# A nanobody against a STAS-like domain protein

The target was a STAS-like domain-containing protein from Morganellaceae.

Target sequence: MDYVIKLADFTKTPMGRFISDSKSNSGEAFREEVIIPALNANNSIIINLDDVKFAIGSSFLEESIGGLIRLKGFTEEDIRKRIKIESSNEIYKLLIDKYIKIAEGIRVNKKGSE

Starting nanobody (both chains numbered sequentially): QVQLQESGGGLVQPGGSLTLSCAASGYTQSEHISGWFRQAPGKENEGVAAISPDGTRTTYADSVKGRFTISRDNAKDTVYLRMNSLKPEDTAIYYCASVEEDFDSNENYFYWGQGTQVTVSS

Computed backbone of the complex, before any changes:
Amino acid sequence: MDYVIKLADFTKTPMGRFISDSKSNSGEAFREEVIIPALNANNSIIINLDDVKFAIGSSFLEESIGGLIRLKGFTEEDIRKRIKIESSNEIYKLLIDKYIKIAEGIRVNKKGSE
Amino acid sequence: QVQLQESGGGLVQPGGSLTLSCAASGYTQSEHISGWFRQAPGKENEGVAAISPDGTRTTYADSVKGRFTISRDNAKDTVYLRMNSLKPEDTAIYYCASVEEDFDSNENYFYWGQGTQVTVSS
């Protein structure tokens, strides 16, 4: 049974990367305070991106989802199995797909260089 | 000066087919994620499909899966939407869009075409 996170319940203006930039609007805050607790409590989750006031920032998307792979120990396989993105804007689905791929590449290269 | 221009709309009977085209000028569309959106009268704009720059990854709204196909011809800097099995509910203005990412400004810049009308009616 999938747990639904609505981005719009976290912020209407998702436009920051780090908590130091904006605690209430940042991708880091969304990852740490909403996504990770939801993943700890559920096998899979849905993140719905609709109903925000402005375009979702590129740094917000990369930090919130890509940061799971870069910083929190998830692999691309983990993310694709456990997180489904819902959006009325199909471009966001492909942007997130791109950020997952980039973060996985960073993860694999870091492992290979050690 | 970026311009996206849709073409190929028109009037078609239910069950019919159309192919929409989106040509870019002043912009290398082939380096960016692109998509199709539609707006029916009195409704909000909704995404229909999106395609990666190299064409290998696509997404579709559930309402069009199996009926619509997004594709691109990067030699022509053009993105297509092939629409089959059209229904009255598909009646809308269809817009081409492309996104330019800017991580320094923390923004995504969307470029939009002017739209092409698709009407599905007998």
């Amino acid at each position: 049974m999938d747990y639904v996170i609505k981005l719009a319940d976290f912020t209407k203006t998702p436009m920051g990367r780090f908590i130091s930039d904006s605690k209430s609007n940042s991708g880091e805050a969304f990852r740490e305070e909403v996504i990770i607790p939801a993943l700890n409590a559920n096998n899979s989750i849905i993140i719905n991106l609709d109903d925000v006031k402005f375009a979702i920032g590129s740094s917000f998307l990369e930090e919130s989802i890509g940061g799971l792979i870069r910083l929190k120990g998830f692999t691309e396989e983990d993310i694709r199995k456990r997180i489904k993105i819902e959006s009325s804007n199909e471009i966001y689905k492909l942007l997130i797909d791109k950020y997952i791929k980039i973060a996985e590449g960073i993860r694999v290269n870091k492992k290979g260089s050690e | 000066q970026v311009q996206l221009q849709e073409s190929g709309g028109g009037l078609v009977q239910p069950g019919g087919s159309l192919t929409l085209s989106c040509a870019a000028s002043g912009y290398t569309q082939s380096e960016h994620i692109s998509g199709w959106f539609r707006q029916a009268p009195g409704k909000e704009n909704e995404g229909v499909a999106a395609i990666s720059p190299d064409g290998t990854r696509t997404t579709y709204a559930d309402s069009v899966k199996g009926r619509f196909t997004i594709s691109r011809d990067n030699a022509k800097d053009t993105v297509y939407l092939r629409m089959n099995s059209l229904k009255p509910e598909d009646t809308a203005i269809y817009y081409c869009a492309s996104v330019e990412e800017d991580f320094d400004s923390n923004e995504n810049y969307f470029y939009w075409g002017q739209g092409t009308q698709v009407t599905v009616s007998s």

All structures here were computed, and every verdict on binding came from a prediction about the interface, not from a measurement.

## CDR2, CDR3 and the two target helices

The first mutant combined D102E and N108P in CDR3. D102 had made a backbone hydrogen bond to target S58, while N108 lay against S58 and hydrogen-bonded to the backbone of target I56. The mutant ranked far lower than its parent, the starting design, and had no reliable pose. Proline cannot donate hydrogen bonds and restricts the backbone, making it the likelier cause.

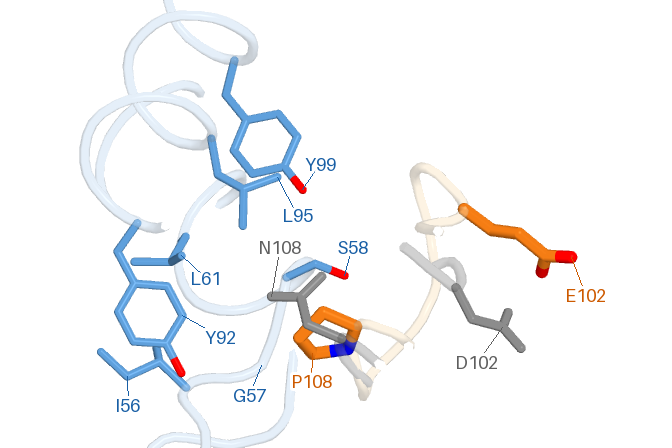
N108P and D102E near target I56, G57 and S58, with old side chains gray, new ones orange and target residues blue. Each close-up shows one of several predicted models, with close polar atoms joined by dashes; the discussion ignores those that don't recur across predictions.

A50I and F110H altered two nonpolar contacts: A50, in CDR2, had rested on target E90, I91 and L94, and F110, in CDR3, on target A55, I91 and Y92. Binding was predicted to be much worse, and the complex could not be modelled confidently. Isoleucine may have crowded the helix, or histidine may have been too polar for the patch.

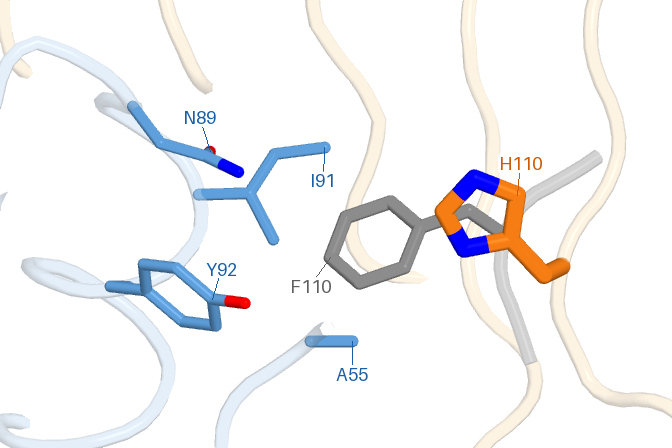
F110H, laid onto the parent's pose, with target A55, I91 and Y92.

Next came I51L, N106Y and N108H. I51, in CDR2, had only grazed target L94; N106 had hydrogen-bonded to target M15 and S59, and N108 to I56. The combination was computed to be strongly unfavorable and gave no dependable pose. Two rings replacing compact amides may have disrupted the fit against the target's backbone.

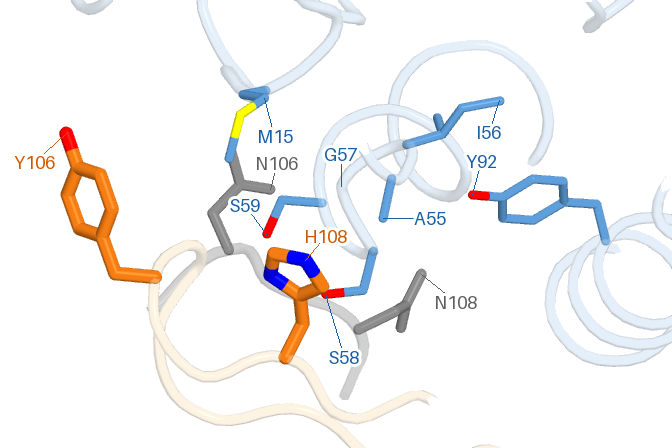
N106Y and N108H, laid onto the parent's pose, near target M15, I56, S58 and S59.

P53E changed a CDR2 residue with no lasting target contact, and A97K a CDR3 residue that brushed target I91. This mutant was expected to be a stronger binder and became the parent. E53 formed a salt bridge with target K98, while K97 still only brushed I91 and the binder's N106 lost touch with target M15. The charge pair was a plausible source of the gain, though neither mutation was tried alone.

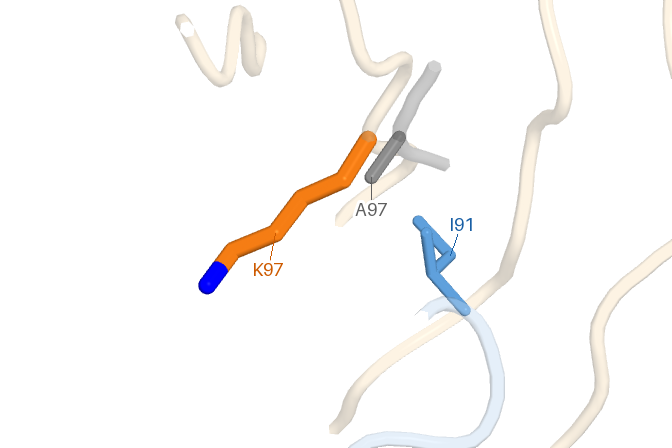
A97K beside target I91.

D102E returned, now with F103D. D102 had bonded to target S58, and F103 had covered target S58, S59 and Y99. The ranking was essentially unchanged, so the parent stayed. E102 hardly reached S58, D103 had no stable contact, and the binder's N106 let go of S59. These contacts thus appeared dispensable, and the tolerance of E102 pointed again to proline in the first mutant.

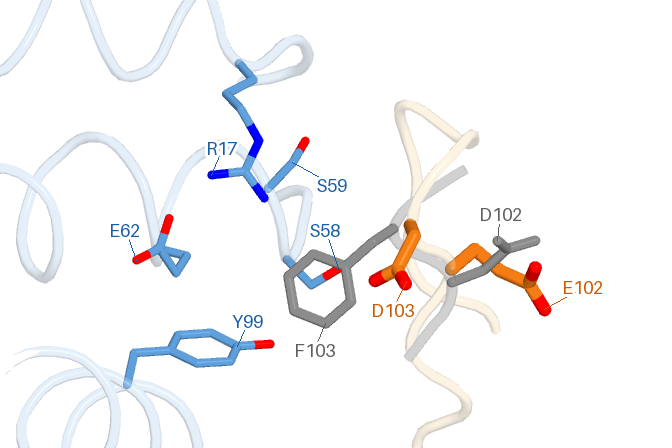
F103D and D102E near target S58, S59 and Y99.

## The nonpolar surface around target I91

G35S, I51G and F110S were made together. G35, in CDR1, had been at the fringe of target I91, I51 at the fringe of L94, and F110 firmly against A55, I91 and Y92. The mutant ranked far below the parent, with no credible pose. Serine could not cover what the ring had, and removing I51 may also have loosened the nanobody's own core.

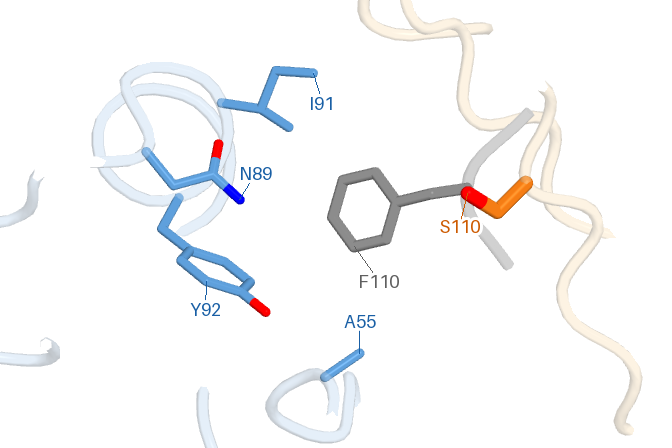
F110S, laid onto the parent's pose, with target A55, I91 and Y92.

Another mutant carried S34L, A50N and F103S. S34, in CDR1, had skimmed target I91, A50 had sat on target E90, I91 and L94, and F103 on target S58, S59 and Y99. Much weaker binding was predicted, and the pose was uncertain. Since the F103 ring had already proved expendable, crowding at 34 or a larger, polar residue at 50 seemed more likely responsible.

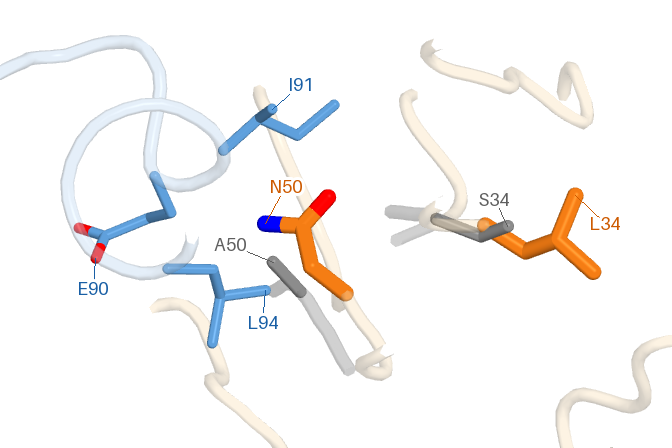
A50N and S34L near target E90, I91 and L94.

I33V shortened a CDR1 side chain lying on target I91, L94 and L95, and F110Y added a hydroxyl to the ring that met target A55, I91 and Y92. The pair was computed to be unfavorable. V33 kept the same partners, but Y110 held only A55; the binder's V99 also lost target L95, and N106 its packing on target S59. The hydroxyl may have displaced the ring, although the smaller valine could have contributed.

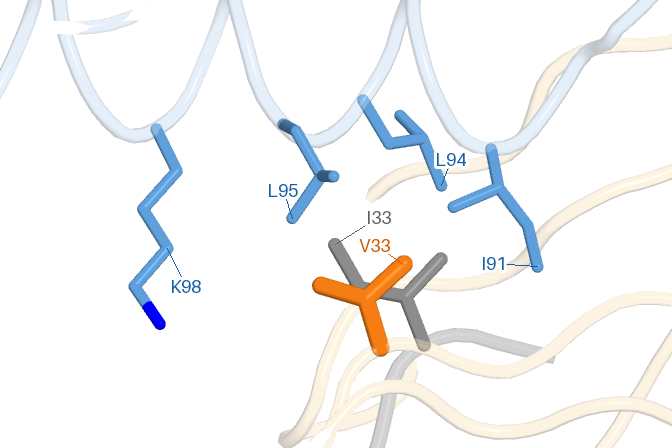
I33V with target I91, L94 and L95.

T59Y replaced a CDR2 threonine that hydrogen-bonded to target E90 and leaned on L94, while K97L replaced the lysine bordering target I91. A far weaker binder was expected, and no trustworthy pose emerged. Tyrosine was probably too long to reproduce threonine's close polar contact, but the loss of the lysine could also have mattered.

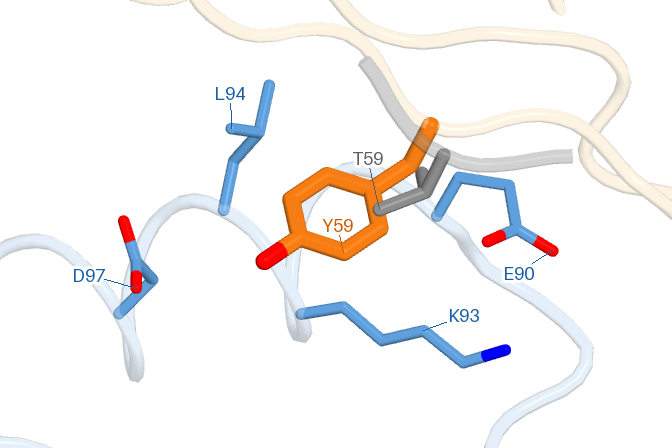
T59Y near target E90 and L94.

G35F, E101N and F103W followed. G35 had scarcely met target I91; E101, in CDR3, had a salt bridge to target K98, a hydrogen bond to Y99 and packing with L95 and Y99; F103 had lain over target S58, S59 and Y99. The mutant ranked much lower and lacked a convincing pose. Asparagine could not supply the charge, and a ring in place of glycine may not have fitted.

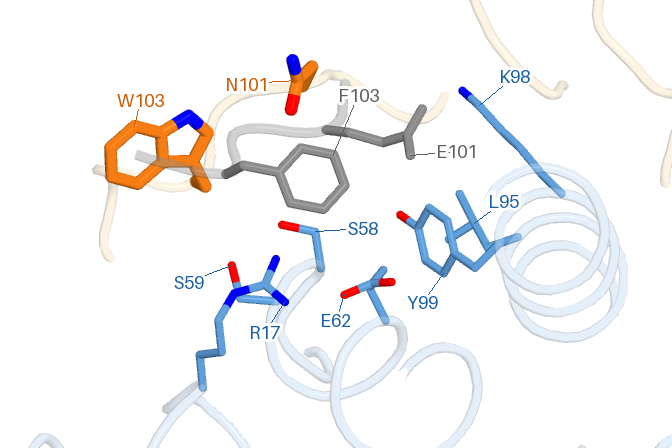
F103W and E101N, laid onto the parent's pose, near target S58, S59, K98 and Y99.

## The polar edges and the helix face between them

R57K was paired with N106H. R57, in CDR2, had formed a salt bridge with target D97 and touched K101, but sat near the like charges of target R80 and K101. N106 had touched and hydrogen-bonded to target S59. The mutant was predicted to bind far better and became the parent. H106 kept the S59 contacts and added backbone hydrogen bonds with target S58. K57 lost the salt bridge and moved clear of R80, though not of K101. The added bonds were a plausible explanation, but the two effects were not separated.

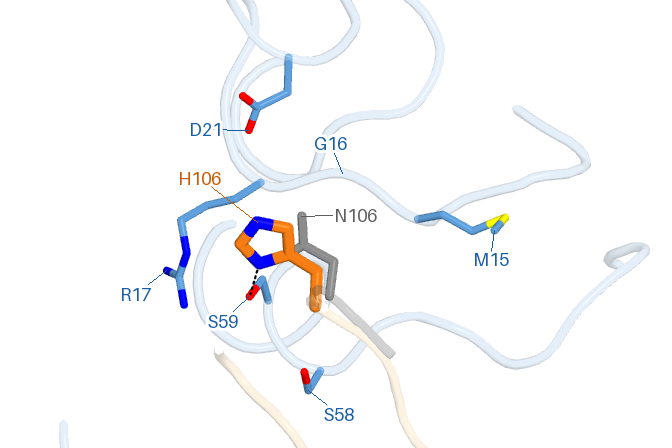
N106H near target M15, S58 and S59.

A50H and V99Y enlarged two side chains facing the target helix, where A50 had met E90, I91 and L94, and V99, in CDR3, had met I91 and L95. They were computed to be highly unfavorable, leaving no reliable pose. All three larger residues tried at 50 had now accompanied such a result, suggesting a tight space, although each came with other mutations.

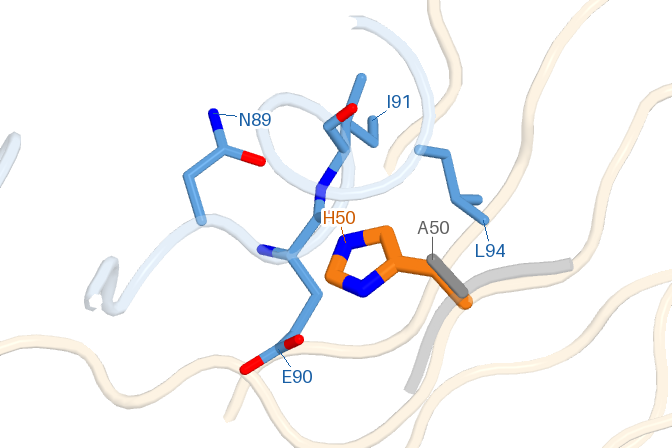
A50H near target E90, I91 and L94.

D104G and S105G removed two CDR3 side chains that had no persistent target contact. The mutant ranked about level with the parent, which was retained. Both glycines came lightly against target S59, and G105 also against M15 and G16. The binder's D102 and F103 made new backbone hydrogen bonds at target S58 and S59, while an earlier D102 bond and some packing by E101 and F103 disappeared. The more flexible loop seemed to trade one set of contacts for another.

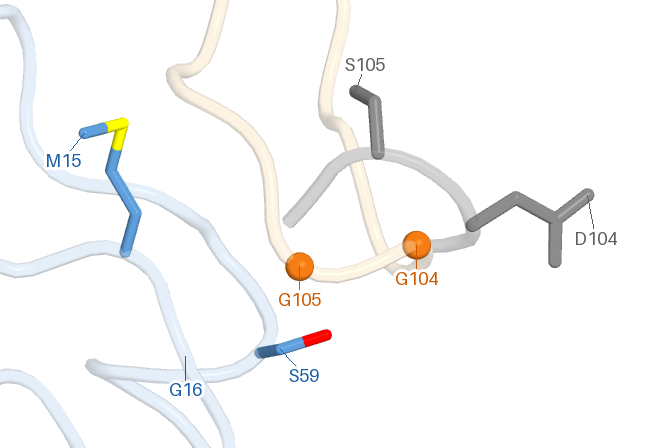
S105G and D104G near target M15, G16 and S59, with the parent laid onto the new pose.

E31L, in CDR1, came with the reversions K57R and K97A. E31 had been out of regular contact, K57 near target K101, and K97 by now packed against target I91. The mutant was expected to be a weaker binder. R57 regained its bridge to target D97 and the binder's E107 reached target M15, but A97 barely met I91 and L31 found no partner. Reduced cover of I91 or an exposed leucine might have outweighed the gains.

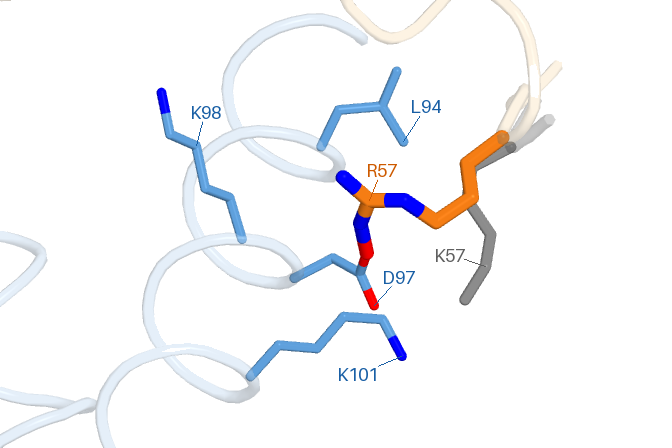
K57R near target D97 and K101.

I33L reshaped the side chain on target I91, L94 and L95, and S98N enlarged a CDR3 residue in marginal contact with I91. Predicted binding was far worse, with no well-defined pose. Leucine matches isoleucine in size but branches differently, so shape may have mattered here; asparagine could equally have disturbed the base of CDR3.

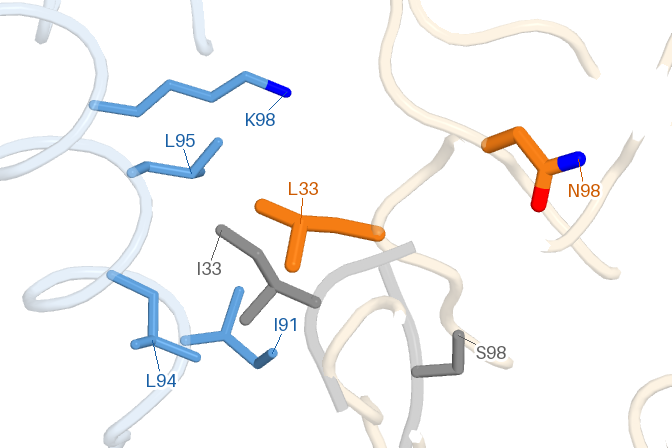
I33L and S98N near target I91, L94 and L95.

H106D and N108L changed the residues hydrogen-bonded to target S58 and S59 and to the backbone of target I56, respectively. This mutant ranked lower. D106 kept the bonds to S58 but not to S59, and L108 exchanged the I56 bond for packing on target Y92 and L95. The binder's E101, D102 and F103 each lost a contact too. Added nonpolar contact apparently did not repay the lost hydrogen bonds.

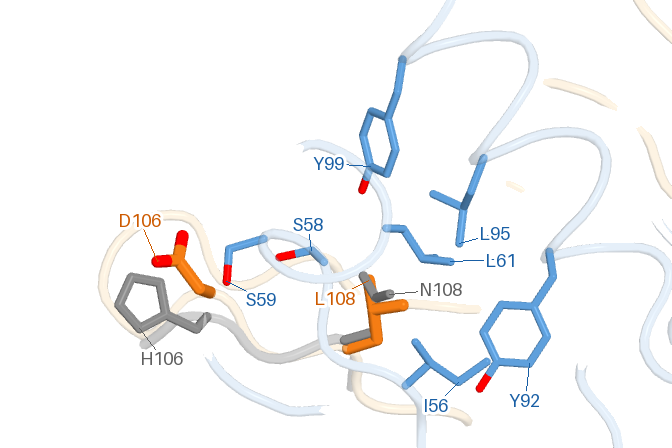
N108L and H106D near target I56, S58, S59, Y92 and L95.

K57Q and K97E removed two positive charges, one close to target K101 and the other on a side chain packed against target I91. The mutations were computed to be unfavorable. Yet Q57 hydrogen-bonded to K101, and E97 kept I91 while bonding to target N89, so the contacts did not explain the decline.

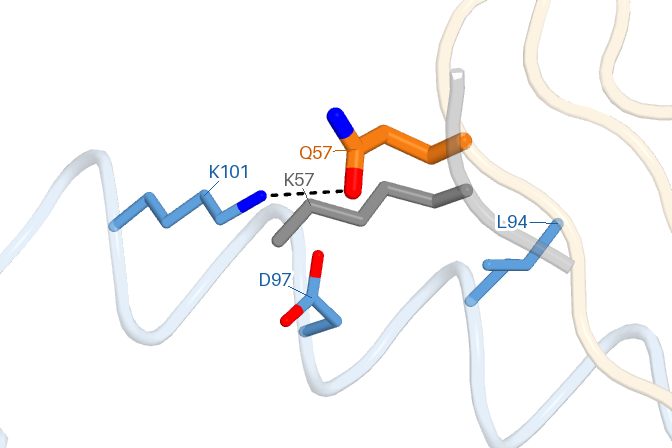
K57Q near target D97 and K101.

S52Q lengthened a CDR2 residue that just reached target L94, and N108A trimmed the one bonded to target I56 and resting on S58. The mutant was expected to be a much weaker binder. Q52 gained hydrogen bonds to target L94 and D97, but A108 only skimmed target A55 to S58. The binder's D102 lost its bond to S58, and K57 shifted onto target L94 and near R80. As with the other replacements at 108, losing the amide was a likely cost.

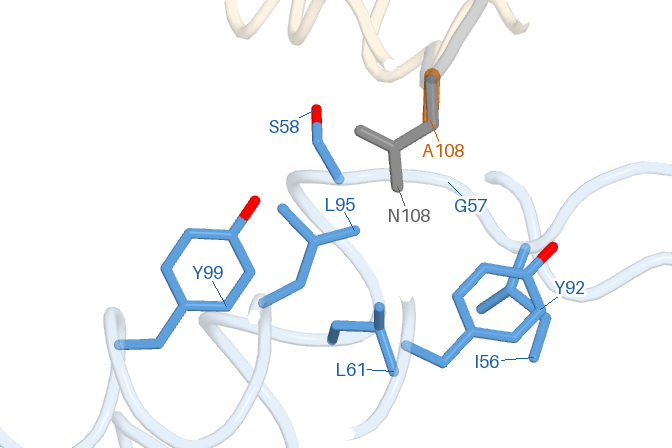
N108A near target I56, G57 and S58.

K57R was combined with S105G and Y109K. K57 had been near target K101, while the two CDR3 residues had no consistent target contact. The mutant was predicted to bind better and replaced the parent. R57 again bridged to target D97 and lay against K101. G105 came with the same exchange of loop contacts as in the double-glycine mutant, and K109 found no partner. The salt bridge may have helped, but K57R had also appeared in a lower-ranked mutant and the loop exchange in a neutral one, so the source of the gain remained uncertain.

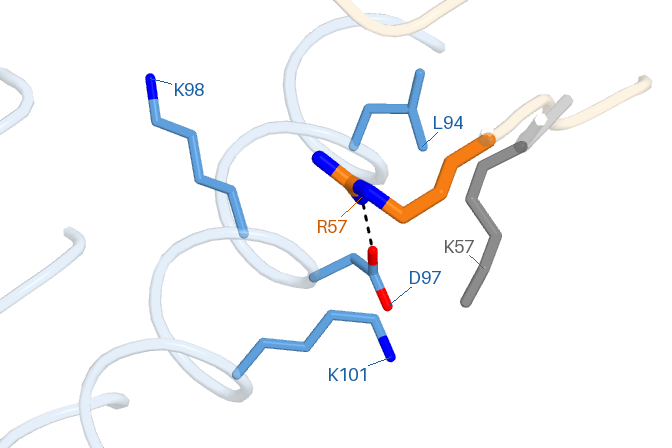
K57R near target L94, D97, K98 and K101.

## What the target favored

That mutant was the best overall. It differed from the start by P53E, A97K, S105G, N106H and Y109K, ranked far higher, and had a confidently modelled interface.

Final sequence: QVQLQESGGGLVQPGGSLTLSCAASGYTQSEHISGWFRQAPGKENEGVAAISEDGTRTTYADSVKGRFTISRDNAKDTVYLRMNSLKPEDTAIYYCKSVEEDFDGHENKFYWGQGTQVTVSS

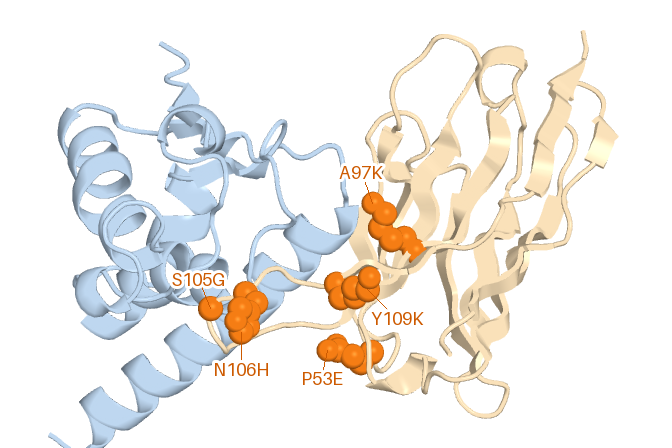
The final complex, with the target pale blue, the binder pale orange and side chains that differ from the start as orange spheres.

The predictions favored close nonpolar packing on target I91, L94 and L95, supplied by the binder's I33, A50 and V99, with F110 spanning target A55, I91 and Y92. Lysine at binder position 97 also covered I91, and every mutant that replaced it ranked lower.

Around that patch, the favored design offered complementary polar groups: E53 and E101 for target K98, R57 for target D97, and T59 for target E90. Lysine also served at 57. The backbone of framework residue G47 paired with target S88.

At target I56 to S59, the predictions favored hydrogen bonds, from the compact amide of N108 and the backbone of D102 and F103. Histidine at 106 accompanied the largest predicted gain, although it was not a main contact in the final model. Binder positions 102 to 105 tolerated some side-chain changes.

The changes to avoid, inferred from mutations always made in combination, were added bulk at binder position 50, reshaping of I33, a more polar residue in place of F110, and loss of the N108 amide.